The target was a polyketide cyclase from Mycobacterium, possibly just one domain of it. The site lay across a helix near its N-terminus, the end of its C-terminal helix and the adjoining loops.

Target sequence: MILTADRQIAASPAAVWELLVDLDAWPKWGPTIRGARLDEPHTELGLHATGMVQTSLLVSAPFEVTEFDPGRSWAWKVAGVPATRHRVDPVGDGARVSMSVPWWAAPYLTVCSIAVRRIDAMLTGA

Starting nanobody (VHH): QVQLQESGGGLVQAGGSLRLSCAASGSTLSDHSVGWYRQAPGKQREFVAISKGDFKHNAGSVKGRFTISRDNAKNTVYLQMNSLEPEDTAVYYCNVNEGQPNYWGQGTQVTVSA

Co-folded model of the target and the binder:
Amino acid sequence: MILTADRQIAASPAAVWELLVDLDAWPKWGPTIRGARLDEPHTELGLHATGMVQTSLLVSAPFEVTEFDPGRSWAWKVAGVPATRHRVDPVGDGARVSMSVPWWAAPYLTVCSIAVRRIDAMLTGA
Amino acid sequence: QVQLQESGGGLVQAGGSLRLSCAASGSTLSDHSVGWYRQAPGKQREFVAISKGDFKHNAGSVKGRFTISRDNAKNTVYLQMNSLEPEDTAVYYCNVNEGQPNYWGQGTQVTVSA
């Protein structure tokens, strides 16, 4: 059972995708993220890319990208545990952004709901 | 009806600089998300930069080289492009987002020669 928070955004899918894959953007929309970096030799997010994510409590955790469909979706494990799946779909001239978690992570869905609302506000001013 | 007019494009050698302008009429830019996008021949339109209030974000490919800014008195947004590379060659578009209607300019050509 997969739980999903989503939001339709009146902005291009390319703009939404850029915010999802640019690690420098993650703290701007991700309420639990203070920063992130990729391990060498990775220079961009991609399948099997690894790195470190710093949480709101300044605790760093390793991550690995486990799914990556360019321009559409990606997912990861954090500290060896399956975490969020991120997706963008074109809808008319705009987009729908989705963030999904396993059912046992249901409380994190609130964090995902905040995240998609922040992405919308960053791109549209809503 | 919002109208957007880009200007400032042209031909420049690699390493050079250009400043693009986007003048708006029919809407007050200070209240809205304003962005720059670009499209090279045969490629999809690519995000370059966005500004909303105090928030700014640049695409990774232009970080450190491009700066978005705005002049609310002139209702104009700018893209300062430094250290230009041939890969930056594209038509650059201004975008103003007012929710469901998104407004686009007609574009300004930027050509960076080696």

Nothing was measured in a lab: all the structures and the calls on each mutation came from a computational model. Numbering runs sequentially along each chain, not by an antibody scheme. Each variant was built on and compared with the reference, meaning the best design so far.

## Variant 1: S33G

Binder Ser33, in CDR1, hydrogen-bonded to the backbone of target Leu123 and packed against Thr124. I'd call S33G a predicted loser for binding. The model could not place the variant confidently, but glycine presumably gave up the side-chain contacts and loosened the loop.

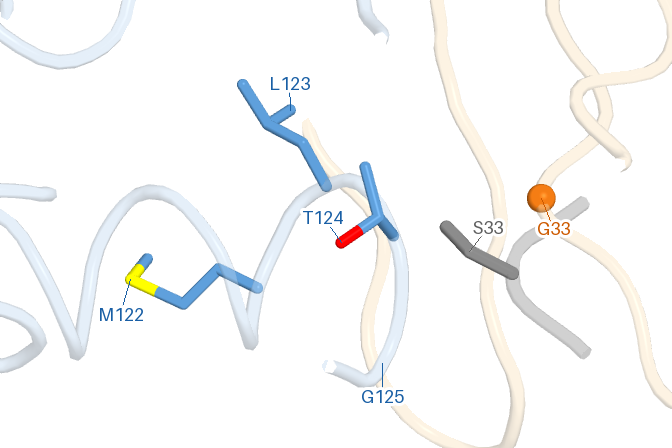
S33G beside target Leu123 and Thr124, with the old side chain gray, the new one orange and target residues blue. In every panel, a dashed line is a polar contact in that particular model; only those that persist from model to model count as bonds in the text.

## Variant 2: K52V

Binder Lys52, in CDR2, rested against target Gly125. The model estimated that K52V diminished binding. No reliable pose emerged, though a branched, nonpolar side chain may have suited the exposed backbone at this helix end poorly.

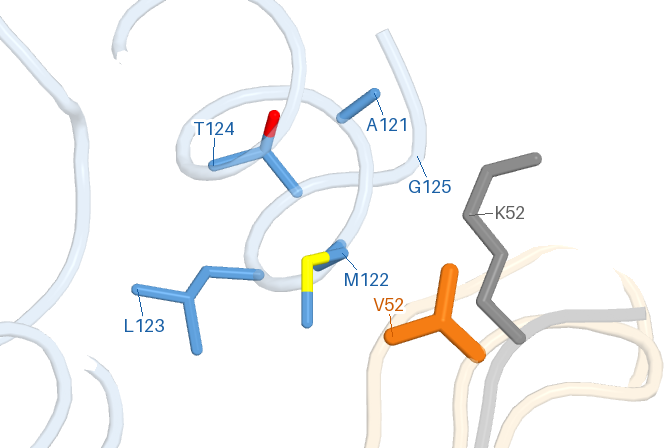
K52V near target Ala121 through Gly125.

## Variant 3: F55I+H57S

In CDR2, binder Phe55 touched target Lys28 and Met122. Binder His57 lay against target Leu19, Asp22 and Ala25, hydrogen-bonding to Asp22 and Lys28. Compared with the reference, F55I+H57S produced looser predicted binding. The pose was uncertain, and losing either well-connected ring could have been responsible.

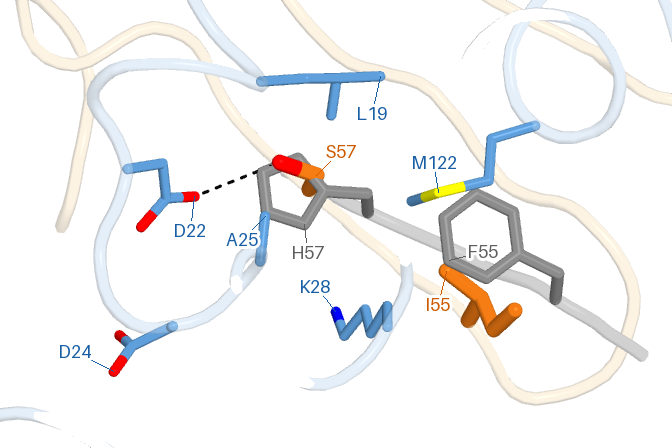
F55I+H57S with target Leu19, Asp22, Ala25, Lys28 and Met122.

## Variant 4: K52A

This mutation cut binder Lys52, which touched target Gly125, back to a methyl group. I'd put K52A down as a loser for predicted binding. There was no dependable pose to inspect, but alanine, like valine, offered neither reach nor a polar group, which may have mattered.

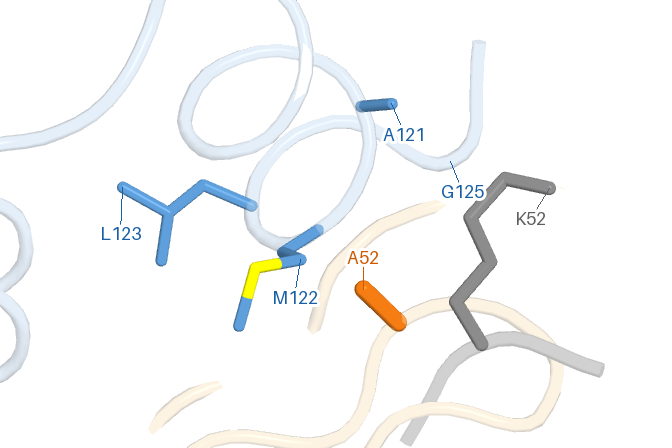
K52A near target Ala121, Met122 and Gly125.

## Variant 5: N97S

Binder Asn97, in CDR3, hydrogen-bonded to the backbone of target Ala10 and touched Thr124. By the model's estimate, N97S weakened binding. Its placement was unresolved, but serine was perhaps too short to bridge those two segments of the target.

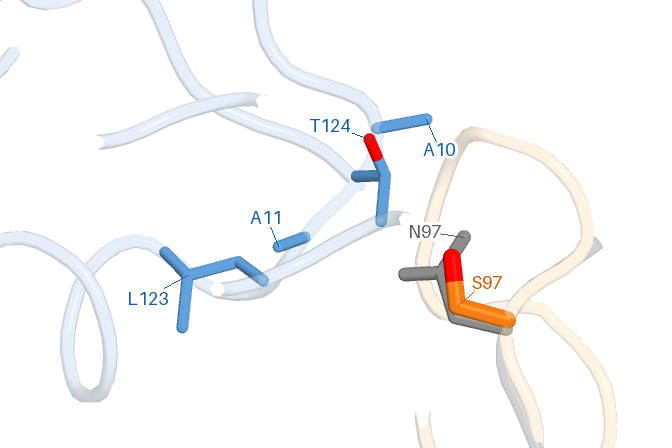
N97S laid onto the reference pose, near target Ala10 and Thr124.

## Variant 6: K52V+A59G

Binder Lys52 contacted target Gly125, while binder Ala59, also in CDR2, sat against target Glu18. K52V+A59G gave looser modelled binding than the reference, with no trustworthy pose. Since K52V had already lost alone, the effect of A59G remained unknown.

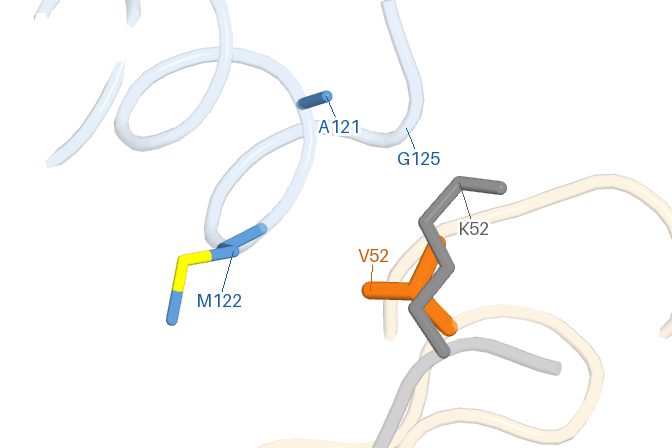
K52V, from K52V+A59G, near target Ala121, Met122 and Gly125.

## Variant 7: N97L+G99T

In CDR3, binder Asn97 linked target Ala10 and Thr124, whereas binder Gly99 only grazed Ala10. I'd count N97L+G99T as a predicted loss for binding. The model did not settle on a pose. Leucine could not supply asparagine's side-chain hydrogen bond, but threonine may also have strained the loop.

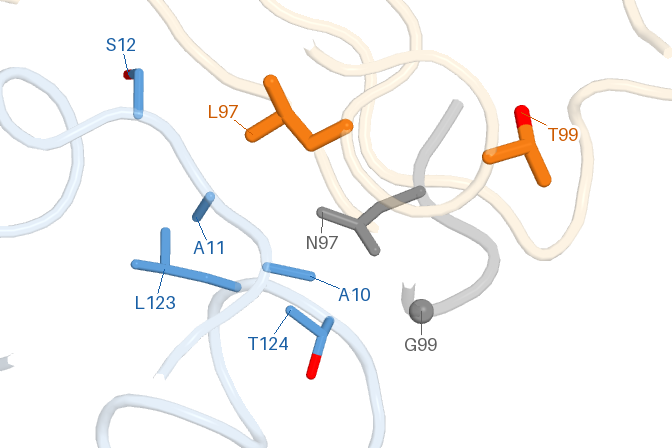
N97L+G99T near target Ala10, Ala11 and Thr124.

## Variant 8: G99P

Here binder Gly99, with its marginal contact to target Ala10, was changed alone. The model estimated that G99P reduced binding. Without a firm pose the contacts explained little, though proline may have forbidden a backbone shape that CDR3 needed.

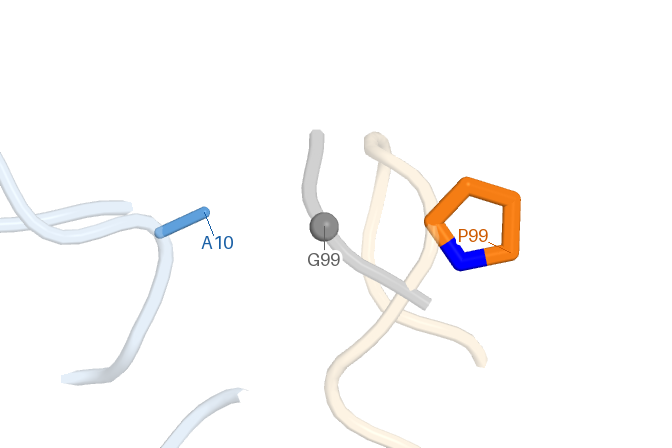
G99P laid onto the reference pose, beside target Ala10.

## Variant 9: N102D

Binder Asn102, in CDR3, hydrogen-bonded to the backbone of target Ala10. Against the reference, N102D produced weaker computed binding and an uncertain pose. Aspartate has nearly the same shape, so the likely cost was its negative charge or the missing hydrogen-bond donor.

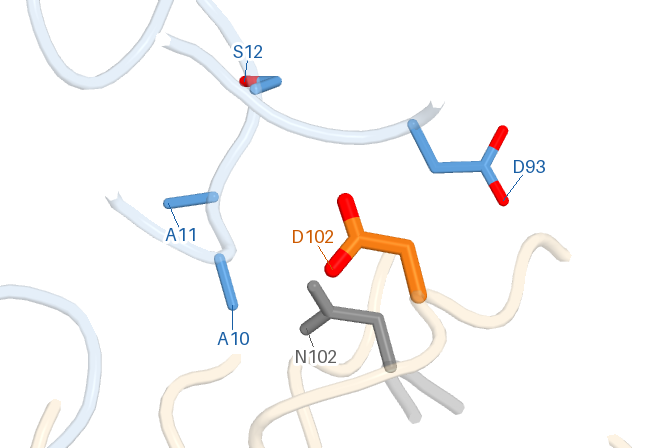
N102D with target Ala10, Ala11, Ser12 and Asp93.

## Variant 10: I50M+N97R

Binder Ile50, in CDR2, made a hydrophobic contact with target Leu123, and binder Asn97 spanned target Ala10 and Thr124. I'd call I50M+N97R a loser for modelled binding. It could not be placed reliably. Arginine may have been too bulky, or flexible methionine a poorer fit.

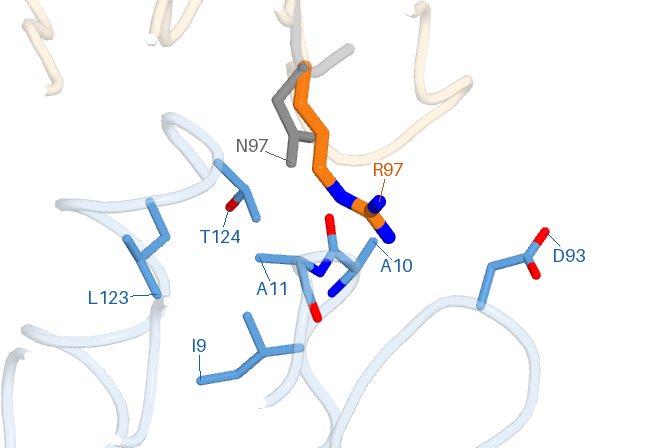
N97R, from I50M+N97R, laid onto the reference pose near target Ala10, Asp93 and Thr124.

## Variant 11: G99R+Q100K

Binder Gly99 and Gln100 both just brushed target Ala10. The model predicted that G99R+Q100K lowered binding, and it offered no convincing pose. Either the adjacent positive charges or the loss of glycine could have disturbed CDR3.

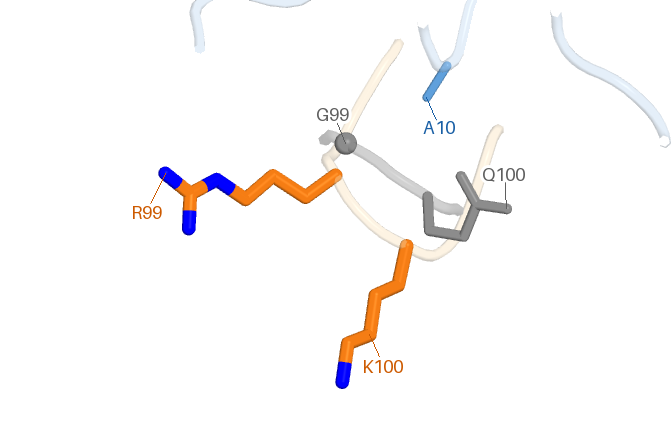
G99R+Q100K beside target Ala10.

## Variant 12: G99L

This mutation put a hydrophobic side chain on binder Gly99, which scarcely reached target Ala10. Relative to the reference, G99L gave looser predicted binding, again without a clear pose. Every variant replacing this glycine had lost, suggesting that the loop needed its flexibility or small size.

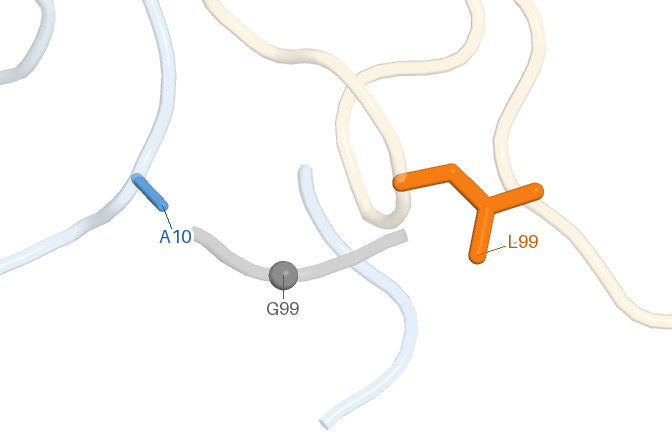
G99L laid onto the reference pose, beside target Ala10.

## Variant 13: S33P

The reference was still the starting nanobody, whose Ser33 bonded to the backbone of target Leu123 and touched Thr124. I'd call S33P a predicted winner for binding, and it was carried forward.

Binder Pro33 packed against target Leu123, Thr124 and Gly125. Serine's hydrogen bond was gone, as was the one from binder His57 to target Lys28. The ring's broader contact and rigidity probably outweighed those losses, which would also fit the poor showing of glycine here.

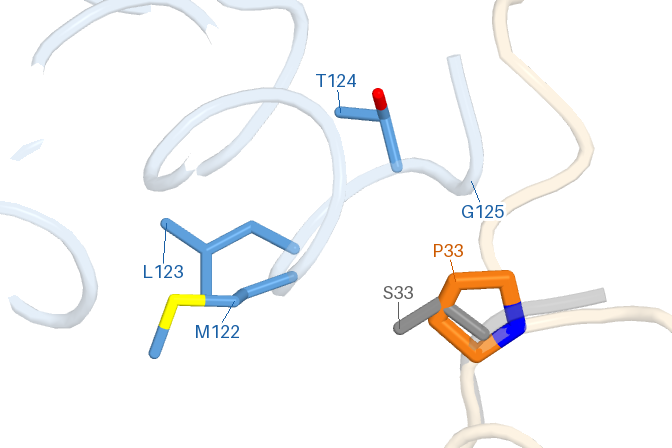
S33P beside target Leu123, Thr124 and Gly125.

## Variant 14: K52S

In the new reference, binder Lys52 lay against target Ala121, Met122 and Gly125. The model estimated that K52S boosted binding greatly, making S33P+K52S the reference.

Binder Ser52 hydrogen-bonded to the backbone of target Met122. Carbonyls at the end of a helix often lack partners, so a short donor plausibly supplied what valine and alanine could not, although those were tested before Pro33 was present. Elsewhere, binder Pro101 gained contacts with target Ala10, Ala11 and Asp93, while binder Phe55 and Asn97 lost their packing against target Lys28 and Thr124, respectively.

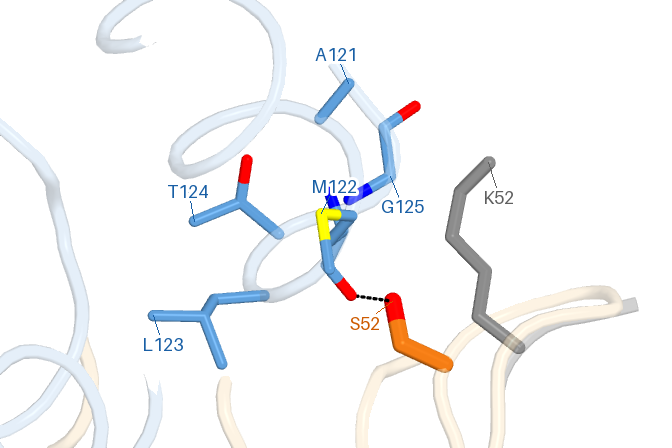
K52S near target Ala121 through Gly125.

## Variant 15: S52N+N58Y

Binder Ser52 bonded to the backbone of target Met122, and binder Asn58, also in CDR2, hardly met target Glu18 and Asp22. Compared with the reference, S52N+N58Y produced looser predicted binding.

Binder Asn52 bonded to the backbones of target Ala121 and Met122, while binder Tyr58 stayed peripheral. Binder Asn97 regained target Thr124, and binder Asn102 bonded to target Ala10. However, binder Tyr37 lost a hydrogen bond to target Ser12, and binder Pro101 left target Ala10 and Ala11. That trade may have been unfavorable, but I couldn't pin it on either mutation.

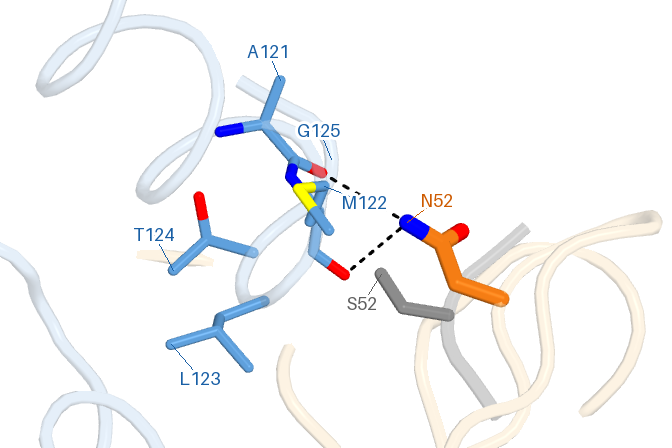
S52N, from S52N+N58Y, near target Ala121 through Gly125.

## Variant 16: H57L

Binder His57 packed against target Leu19, Asp22 and Ala25 and hydrogen-bonded to Asp22. I'd rate H57L a heavy loser for predicted binding.

Binder Leu57 touched target Glu18, Leu19 and Asp22, probably a poor exchange because it set a nonpolar group beside two carboxylates and removed the hydrogen bond. Binder Pro101 also lost its target packing, which new contacts from binder Pro33 and Phe55 apparently did not offset.

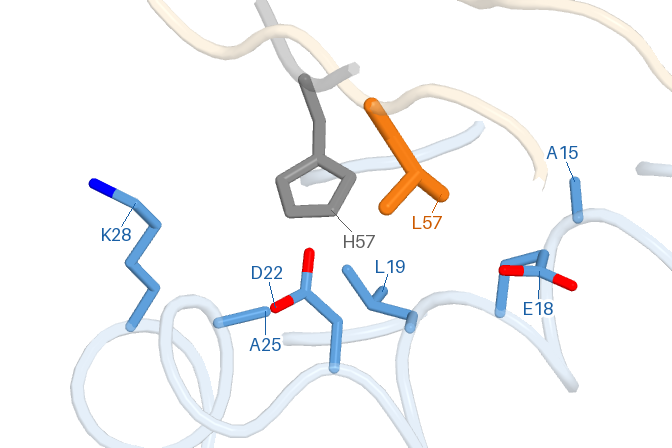
H57L among target Glu18, Leu19, Asp22 and Ala25.

## Variant 17: S52N+P101R

Binder Ser52 held the backbone of target Met122, and binder Pro101, in CDR3, rested on target Ala10, Ala11 and Asp93. The model estimated that S52N+P101R improved binding, so both mutations joined Pro33 in the reference.

Binder Asn52 again bonded to the backbones of target Ala121 and Met122, while binder Arg101 found no consistent target partner. Binder Gln100 gained a hydrogen bond to target Thr124, and binder Phe55 and Asn97 recovered their packing, though binder Asn102 lost contact with target Asp93. The extra backbone bond, a rearranged CDR3 or both may have helped, but neither mutation was tested alone.

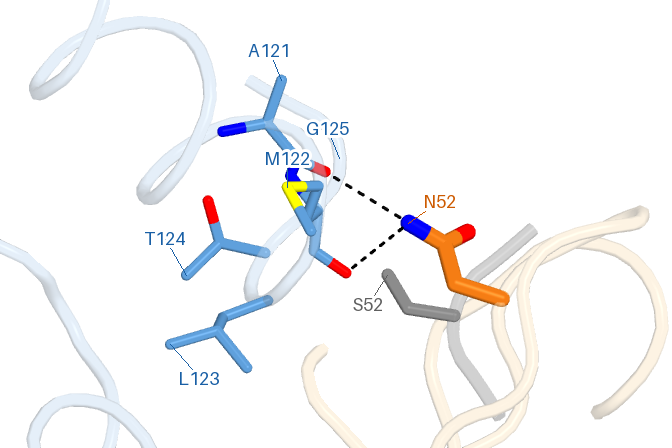
S52N, from S52N+P101R, near target Ala121 through Gly125.

## Variant 18: H57L

In this reference, binder His57 still touched target Leu19 and Ala25 and bonded to Asp22. Set against it, H57L produced looser computed binding.

Binder Leu57 again met target Glu18, Leu19 and Asp22. Binder Pro33 picked up target Gly125 and binder Phe55 reached target Leu19, but added packing seemed a poor substitute for histidine's polar contact in either background.

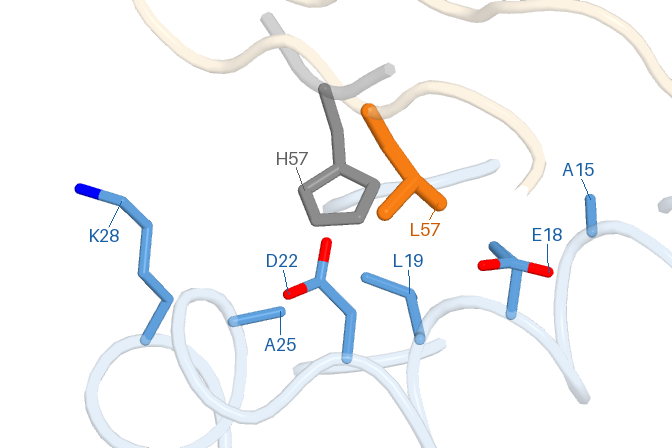
H57L with target Glu18, Leu19, Asp22 and Lys28.

## Variant 19: N52S+N102E

Binder Asn52 bonded to the target backbone at Ala121 and Met122, and binder Asn102 did so at Ala10. I'd call N52S+N102E a predicted loser for binding.

Binder Ser52 kept only the bond to target Met122, binder Glu102 touched target Ala10 and Ala11 without a hydrogen bond, and binder Pro33 gained target Gly125. Either missing bond could have mattered, although the result echoed N102D, another swap of an amide for an acid.

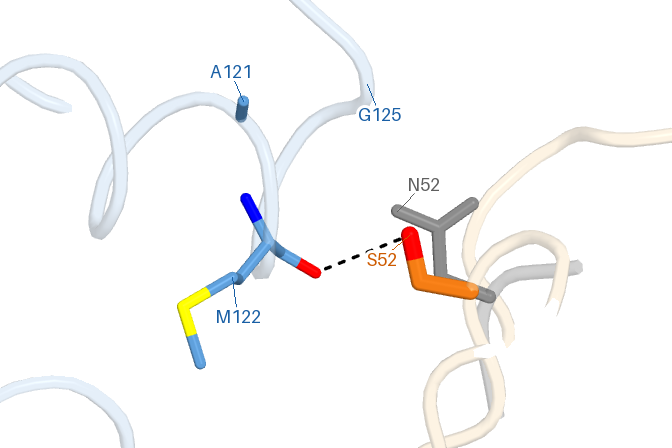
N52S, from N52S+N102E, near target Ala121, Met122 and Gly125.

## The overall picture

The best design was variant 17, which carried S33P+K52N+P101R relative to the start. It was predicted to bind far better than the starting nanobody, with a confidently modelled interface.

Final sequence: QVQLQESGGGLVQAGGSLRLSCAASGSTLSDHPVGWYRQAPGKQREFVAISNGDFKHNAGSVKGRFTISRDNAKNTVYLQMNSLEPEDTAVYYCNVNEGQRNYWGQGTQVTVSA

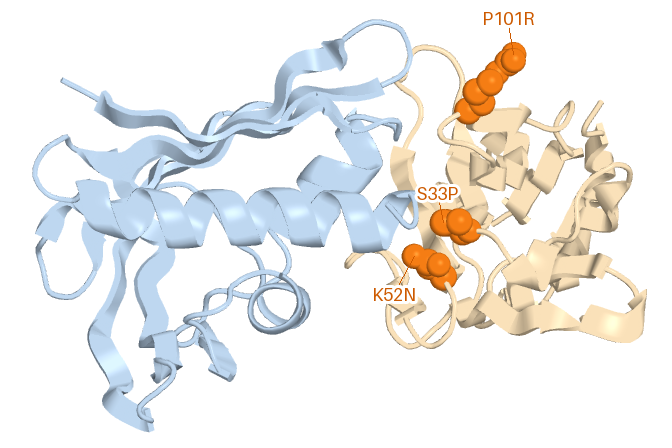
The final complex, with the target pale blue, the binder pale orange and the S33P, K52N and P101R side chains as orange spheres.

At the target's C-terminal helix, the predictions favored nonpolar packing combined with hydrogen bonds to the backbone. Binder Pro33, Ile50 and Phe55 covered target Met122 through Thr124, while a short polar residue at binder position 52, serine or asparagine, engaged the helix end.

Along the acidic stretch from target Glu18 to Asp24, they favored keeping binder His57 and its hydrogen bond. The binder's framework also contributed, though it was never varied: Tyr37 and Phe47 packed around target Ala15, Gly60 bonded to target Glu18, and Lys63 formed salt bridges with target Asp22 and Asp24. At the target's Ala10 loop, the preferred binder residues were the neutral amides Asn97 and Asn102, with Gly99 retained.

On the binder, the predictions argued against glycine at 33, valine or alanine at 52, leucine at 57, an acid at 102, and replacing Asn97 or Gly99.